User: The target is a CarD-like/TRCF RNAP-interacting domain-containing protein from a Chloroflexota bacterium, and the binder is a 63-residue minibinder.

Target sequence: MFAIGDKVVHPRYGAGTIVDIEEKHMGGEATRYYIIELIGRPSRLMVPVDNAANIGLRPPIRQIQRVFQVLTQEPVPLPSDHRARREQLTELLRTGDPLLIGEVLRNLAWRDHRSRLTEADSKLYQQAQNFLAGELAASQGIDLEEARGQLLSALDFPNEG

Starting design: QKIKKKEIIIDGVEFTLFYDDDGKLLFVKYAPNDDDDDKKVIKKVLGYLDFSKKNNLFIFDEQ

Predicted structure:
């Protein structure tokens, strides 16, 4: 059960804050709703309290340094086939798991370092950045663009210089 | 499992309603405007859901 002021992460829409909890009656039944203000988006989510666990709503990762550890690990080559690559990356992003999304960010950043990303890859790269920056911002109480900068600064490829 | 969505407009405000395979509402996404607080927004959405249920209007779009 989350309270007003709590930071939460939606597996698809990313990090936000519980700004209100509303109770409404419909057909004689009382239903409670979280109202979530999303970080970095002009949108809010209305989530039935009883569905929060089912949709994967969670607090920000407790050990945010684990994300940074993933970002500093050796990058893994992505599939050269565009369809296979999109399918793999989309599946990882769909998990809403910040460690798996960190792998996506790391591997796409390395691919971009070696050559320019396609438009499709660039969208997935931005999606991974947005998700992790939002979760970091929520976890640390910092500005979204400061969080994005910290994530990108952690990406350092050997023999670059 | 497939998430189904439906976009609606109520009083100029856009809502995206997300449902599971069984038609159960999972969550709603919306952009608040300056004129509405969350109570008014929730009332609009719940009114729509109640109207739809009473008239058997279960139309869903797939993601």
């Amino acid at each position: 059960m989350f309270a007003i002021g709590d930071k939460v992460v939606h597996p698809r829409y990313g990090a936000g804050t519980i700004v209100d909890i509303e109770e409404k009656h419909m057909g004689g039944e009382a239903t409670r709703y979280y109202i979530i203000e999303l970080i970095g988006r002009p949108s809010r989510l209305m989530v039935p309290v009883d569905n929060a666990a089912n949709i994967g709503l969670r607090p920000p990762i407790r050990q945010i340094q684990r994300v940074f550890q993933v970002l500093t690990q050796e990058p893994v080559p992505l599939p050269s086939d565009h369809r296979a690559r999109r399918e793999q990356l989309t599946e990882l992003l769909r998990t809403g798991d910040p460690l798996l999304i960190g792998e996506v960010l790391r591997n796409l950043a390395w691919r971009d370092h070696r050559s320019r990303l396609t438009e499709a890859d660039s969208k997935l790269y931005q999606q991974a950045q947005n998700f992790l920056a939002g979760e970091l911002a929520a976890s640390q109480g910092i500005d979204l663009e400061e969080a994005r900068g910290q994530l990108l600064s952690a990406l350092d490829f050997p023999n670059e210089g | 499992q497939k998430i189904k969505k439906k976009e609606i407009i109520i009083d100029g405000v856009e809502f995206t309603l997300f449902y599971d395979d069984d038609g159960k509402l999972l969550f709603v996404k919306y952009a608040p405007n300056d004129d509405d607080d969350d109570k008014k927004v929730i009332k609009k959405v719940l009114g729509y859901l109640d109207f739809s249920k009473k008239n058997n209007l279960f139309i869903f779009d797939e993601q």

Where do they meet?

Reply: The site centres on the target strand from R44 to P48, with target H10, Y13 and I55 on one side and E22, K24, M26, Y33 and I35 on the other. The binder's third strand pairs with that strand through backbone hydrogen bonds, and its helix covers the second group of residues. Every structure and binding effect described here is computed rather than measured. Each step makes replacements in the working design, meaning the best one so far.

User: What does F27M+I42V+D50Y do?

Reply: It is predicted to weaken binding greatly. Binder F27, in the third strand, rests against target H10, Y13, L45, V47 and I55. In the helix, I42 meets target E22, I35 and M46, and D50 lies against target M26. The variant cannot be placed reliably, and no single replacement can be blamed.

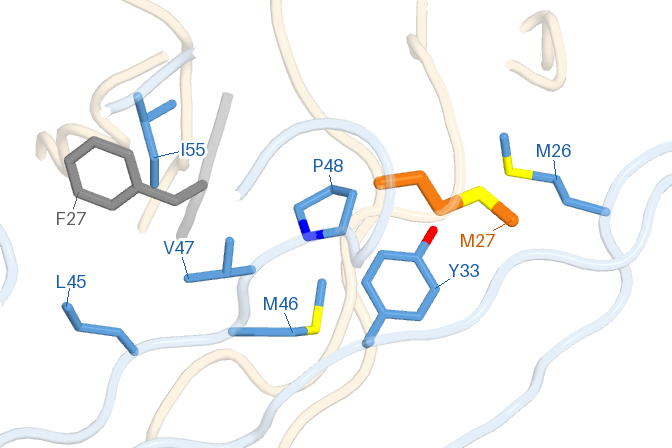
F27M overlaid on the earlier pose near target L45, V47 and I55, with the old side chain gray, the new one orange and target residues blue. Only one of the repeated predictions is pictured each time, with dashes for its possible hydrogen bonds; the text goes by what most predictions agree on, which may be fewer bonds.

User: And F27L alone?

Reply: The calculation strongly disfavors it and finds no dependable binding arrangement. Leucine is still hydrophobic, so the patch around target Y13, L45 and V47 probably needs the size and flat face of the phenylalanine ring.

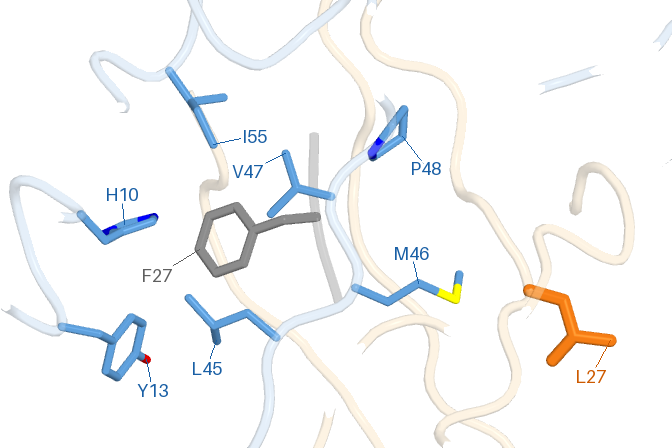
F27L overlaid on the earlier pose among target H10, Y13, L45 and V47.

User: How does F27N+K29L+I42V fare?

Reply: This step is expected to hurt badly. It puts a small polar group in the ring's place, shortens binder I42, and removes the charge of strand residue K29, which lies along target Y13, S43 and L45. The new contacts are uncertain, though losing the ring may be damaging enough.

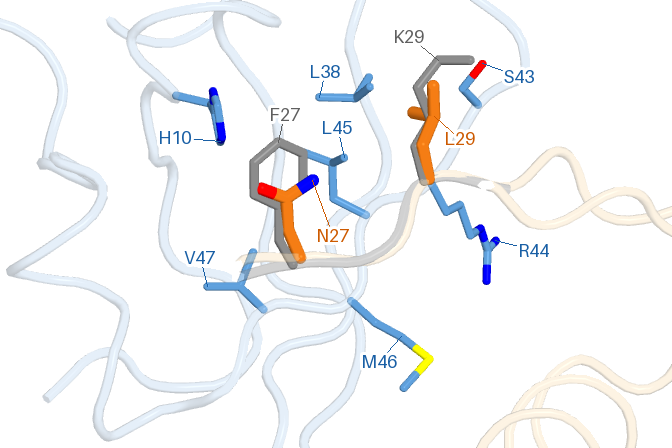
F27N and K29L beside target H10, S43, L45 and V47.

User: What about V28F+P32G?

Reply: Binding is predicted to weaken sharply. Binder V28 pairs its backbone with target M46 and nestles against it, while P32, in the following loop, touches target R44. No trustworthy complex emerges. Phenylalanine may crowd the paired strands, or glycine may loosen the loop.

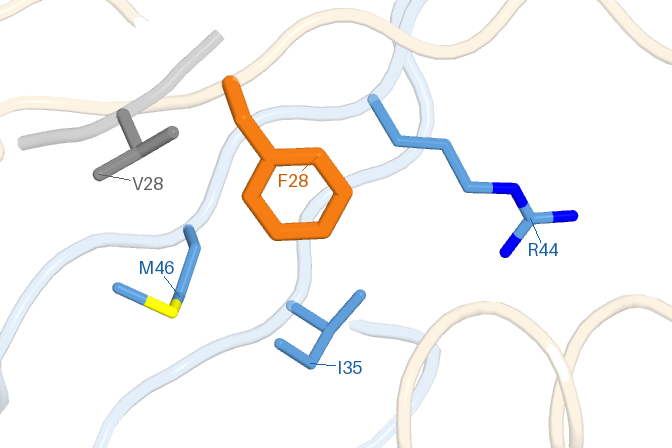
V28F with target I35, R44 and M46.

User: What happens with K24L+K29P?

Reply: It is heavily disfavored, and its placement is unresolved. Binder loop residue K24 normally hydrogen-bonds to target N51, and leucine has no polar side chain to offer there. Proline at binder position 29 lacks a backbone NH and could distort the pairing strand. The starting sequence remains the working design.

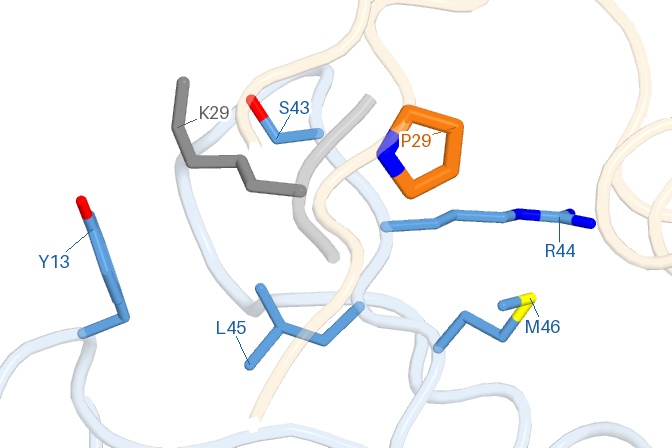
K29P overlaid on the earlier pose near target Y13, S43 and L45.

User: What is the effect of P32L?

Reply: It is predicted to strengthen binding and enters the working design. Leucine leans on target R44 just as proline does, so the contacts alone do not explain the gain. It may cover the arginine's hydrocarbon stem better or let the loop relax.

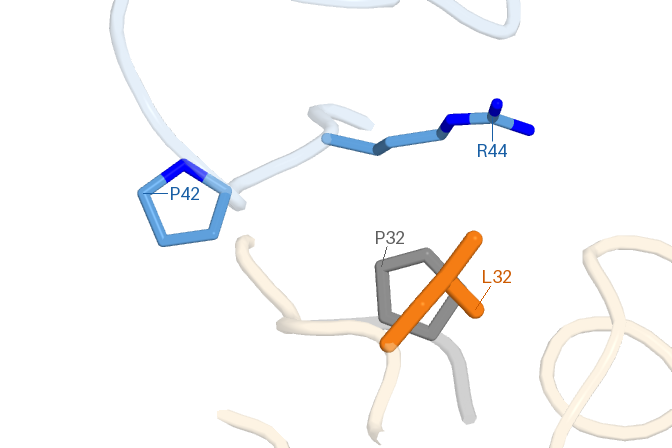
P32L next to target P42 and R44.

User: How does I42L compare?

Reply: Predicted binding is essentially unchanged, so I42 stays. Leucine still reaches target E22 and I35 but misses M46, and binder D38 stops nestling against target R44. This helix position seems to tolerate another hydrophobic side chain of equal size.

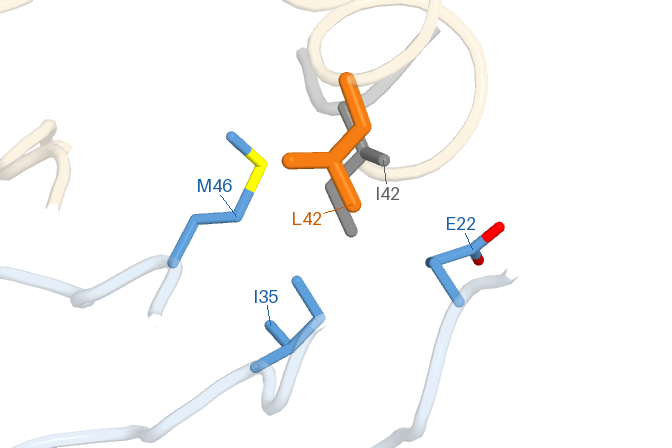
I42L facing target E22, I35 and M46.

User: And I42N+L49T?

Reply: That pair is expected to hurt severely, with no credible bound structure. Asparagine brings a polar amide to where isoleucine covers target I35 and M46, a plausible cost. Binder L49, farther along the helix, only grazes target M26 and Y33, but threonine there could destabilize the helix.

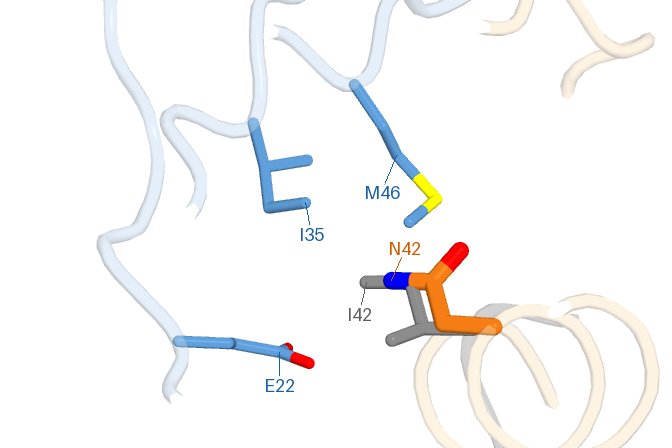
I42N with target E22, I35 and M46.

User: What does the calculation make of D50A?

Reply: It disfavors it by a wide margin and cannot settle on a pose. The aspartate's contact with target M26 hardly explains so large an effect. Its charge or polarity may matter in a way the contacts do not reveal.

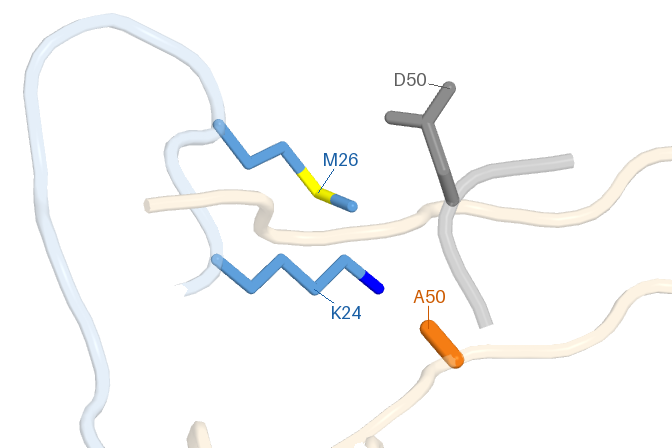
D50A overlaid on the earlier pose near target K24 and M26.

User: What about L46I?

Reply: It is predicted to weaken binding substantially. In the working design, this helix leucine fits against target K24, Y33 and M46, whereas the variant has no reliable fit. Isoleucine is the same size but branches closer to the backbone, suggesting that shape matters here.

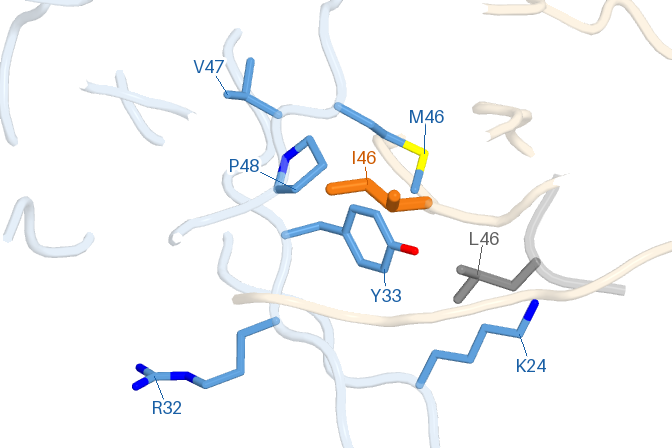
L46I overlaid on the earlier pose against target K24, Y33 and M46.

User: How does Y30Q+D38G+L46N turn out?

Reply: It is strongly disfavored. Binder Y30 pairs its backbone with target R44 and lies against R44 and M46, while binder D38, in the helix, forms a salt bridge with that arginine. The step removes the ring, the acid and the leucine together. With the resulting pose in doubt, any of these losses could be responsible.

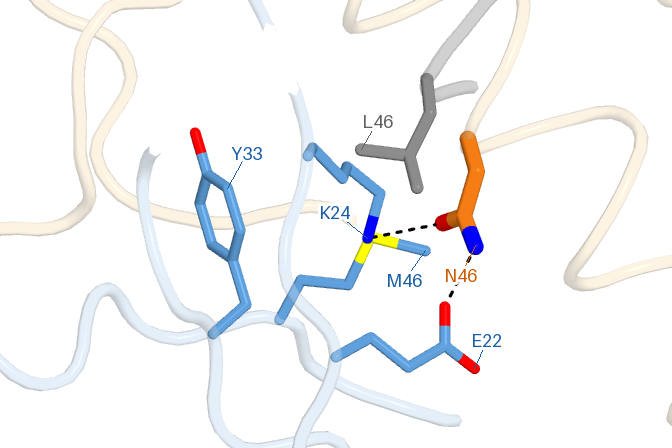
L46N among target E22, K24, Y33 and M46.

User: What comes of I42D+L46M?

Reply: It is expected to hurt and is not kept. Methionine retains the leucine's partners. Aspartate still touches target I35 and forms a salt bridge with target R44, but leaves E22 and M46. Elsewhere, binder L26 trades target I55 for a backbone hydrogen bond to N51, binder L32 reaches target P42, and binder D38 approaches the like-charged target E37. Repulsion and lost hydrophobic cover may outweigh the gains.

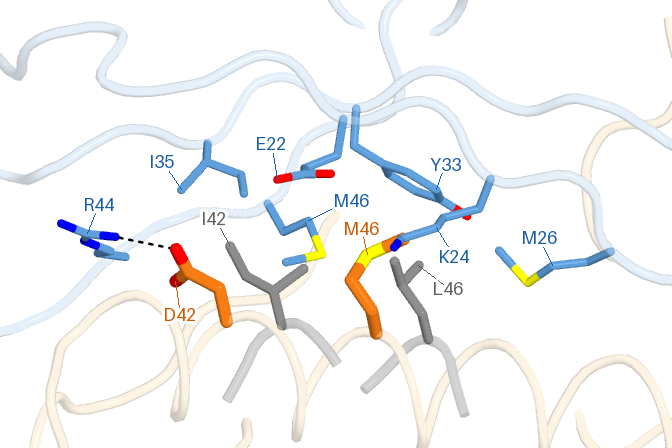
I42D and L46M with target K24, Y33, I35, R44 and M46.

User: And Y30F?

Reply: It is predicted to weaken binding greatly. Phenylalanine preserves the backbone pairing and packing with target R44, yet both it and binder I42 lose touch with target M46, and binder F27 leaves target I55. The tyrosine hydroxyl may help seat the binder, although no hydrogen bond from it to the target is evident.

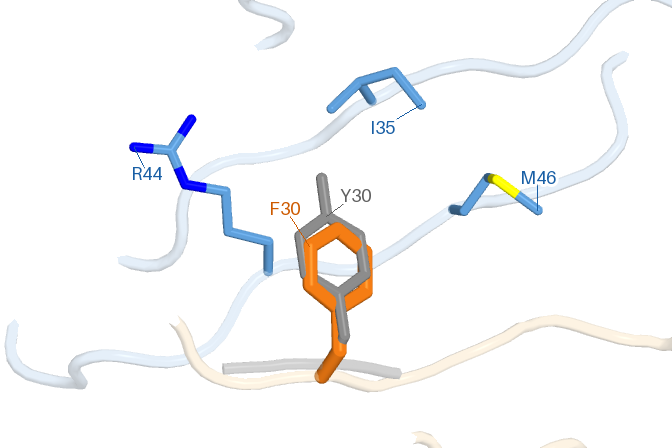
Y30F near target I35, R44 and M46.

User: What does K29E+N33K do?

Reply: The calculation favors it, and both replacements join the working design. Glutamate keeps the lysine's contacts with target Y13, S43 and L45 and adds hydrogen bonds to Y13 and S43, though binder I42 slips off target M46. A carboxylate suits those hydroxyl groups, making it the likelier contributor. Binder loop position 33 has no lasting target contact before or after, but its share is not isolated.

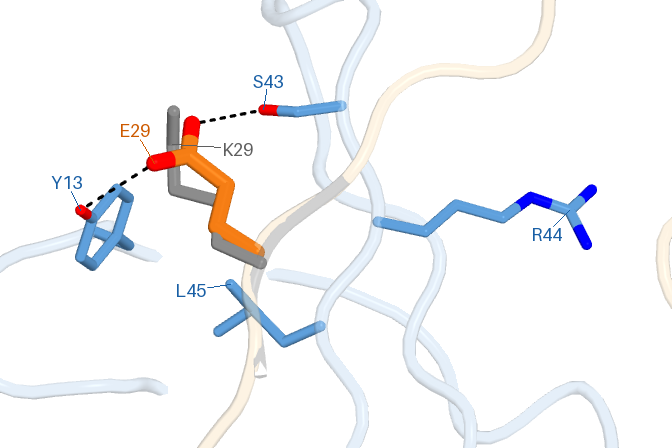
K29E beside target Y13, S43 and L45.

User: How about F18M+E29V?

Reply: This is expected to hurt a great deal, leaving no convincing pose. Binder F18, in the second strand, only brushes target Y13, though it may support the binder's fold. Valine cannot reproduce the glutamate's side-chain hydrogen bonds to target Y13 and S43, which probably contributes.

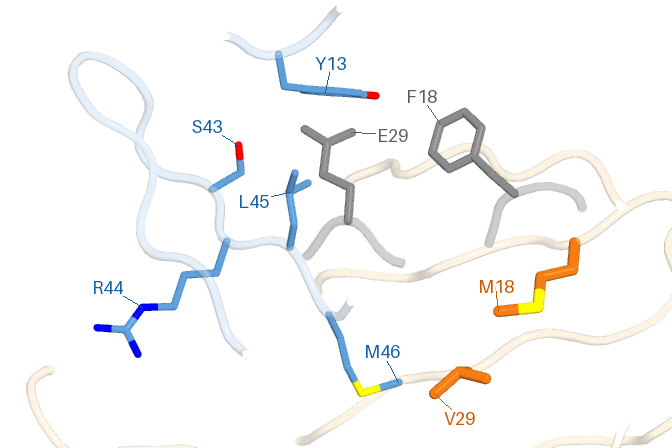
F18M and E29V overlaid on the earlier pose near target Y13, S43 and L45.

User: What is predicted for F18H?

Reply: It is predicted to weaken binding, so F18 stays. Histidine actually sits more firmly against target Y13 and hydrogen-bonds to it, so the contacts do not account for the loss. Perhaps phenylalanine serves the binder's own packing better.

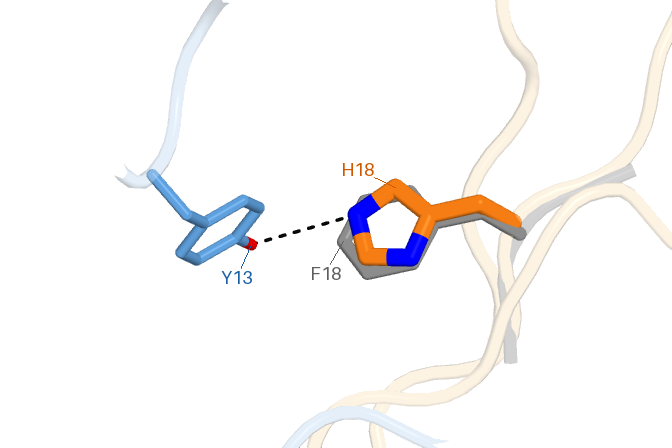
F18H next to target Y13.

User: And A31T+D38E+G47D?

Reply: Together they are expected to help, and all are carried forward. In the loop, threonine settles against target P42, where alanine only skims P42 and S43. In the helix, glutamate maintains the packing and salt bridge with target R44, while aspartate forms a salt bridge with target K24 from a position where glycine has no steady partner. Better loop packing and charge pairing are plausible reasons, but the credit cannot be divided.

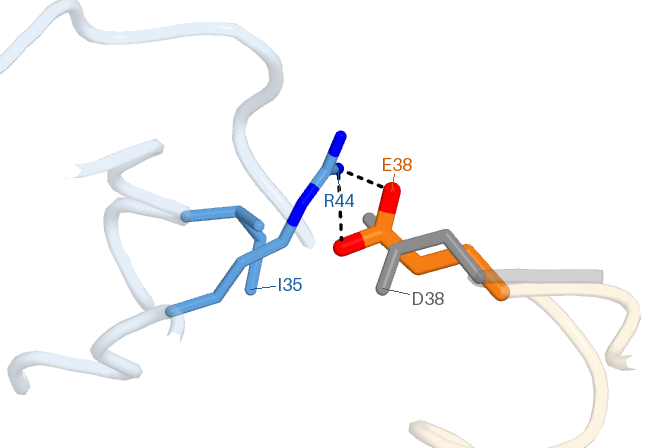
D38E with target I35 and R44.

User: Which design is best overall?

Reply: The one carrying K29E+A31T+P32L+N33K+D38E+G47D. The calculation favors it far above the start and models its interface with confidence.

Final design: QKIKKKEIIIDGVEFTLFYDDDGKLLFVEYTLKDDDDEKKVIKKVLDYLDFSKKNNLFIFDEQ

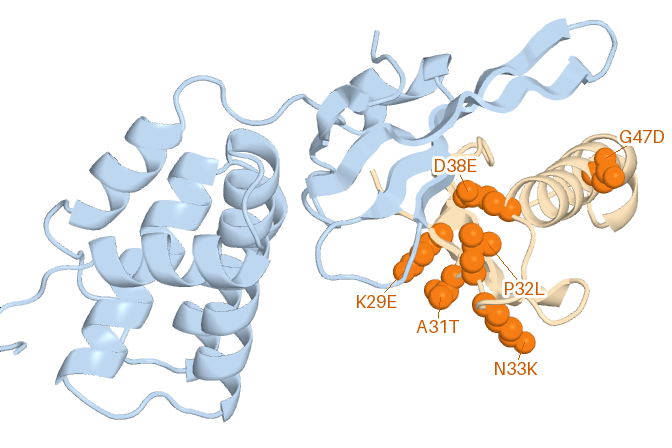
The whole final complex, with the target pale blue, the binder pale orange and side chains that differ from the start as orange spheres.

User: So what does this target want from a binder?

Reply: The predictions favor a strand whose V28 and Y30 backbones pair with target M46 and R44. Along it, they prefer phenylalanine at 27 against target H10, Y13, L45 and V47, and tyrosine at 30. The best design also offers glutamate at 29 to the hydroxyls of target Y13 and S43, with loop residues T31 and L32 covering target P42 and R44.

In the helix, they favor a hydrophobic centre over target Y33, I35 and M46: isoleucine or leucine at 42, the unchanged V45, and leucine at 46. Complementary charges surround it, with binder E38 meeting target R44, binder K39 meeting target D20 and E22, and binder D47 meeting target K24. Binder D50 and F18 are worth keeping despite their modest contacts.

The predictions argue against assuming that similar side chains are interchangeable, since F27L, Y30F and L46I are each strongly disfavored. They also caution against proline in the pairing strand, bulk at binder position 28 and polar residues at 42, although that evidence comes only from combined replacements.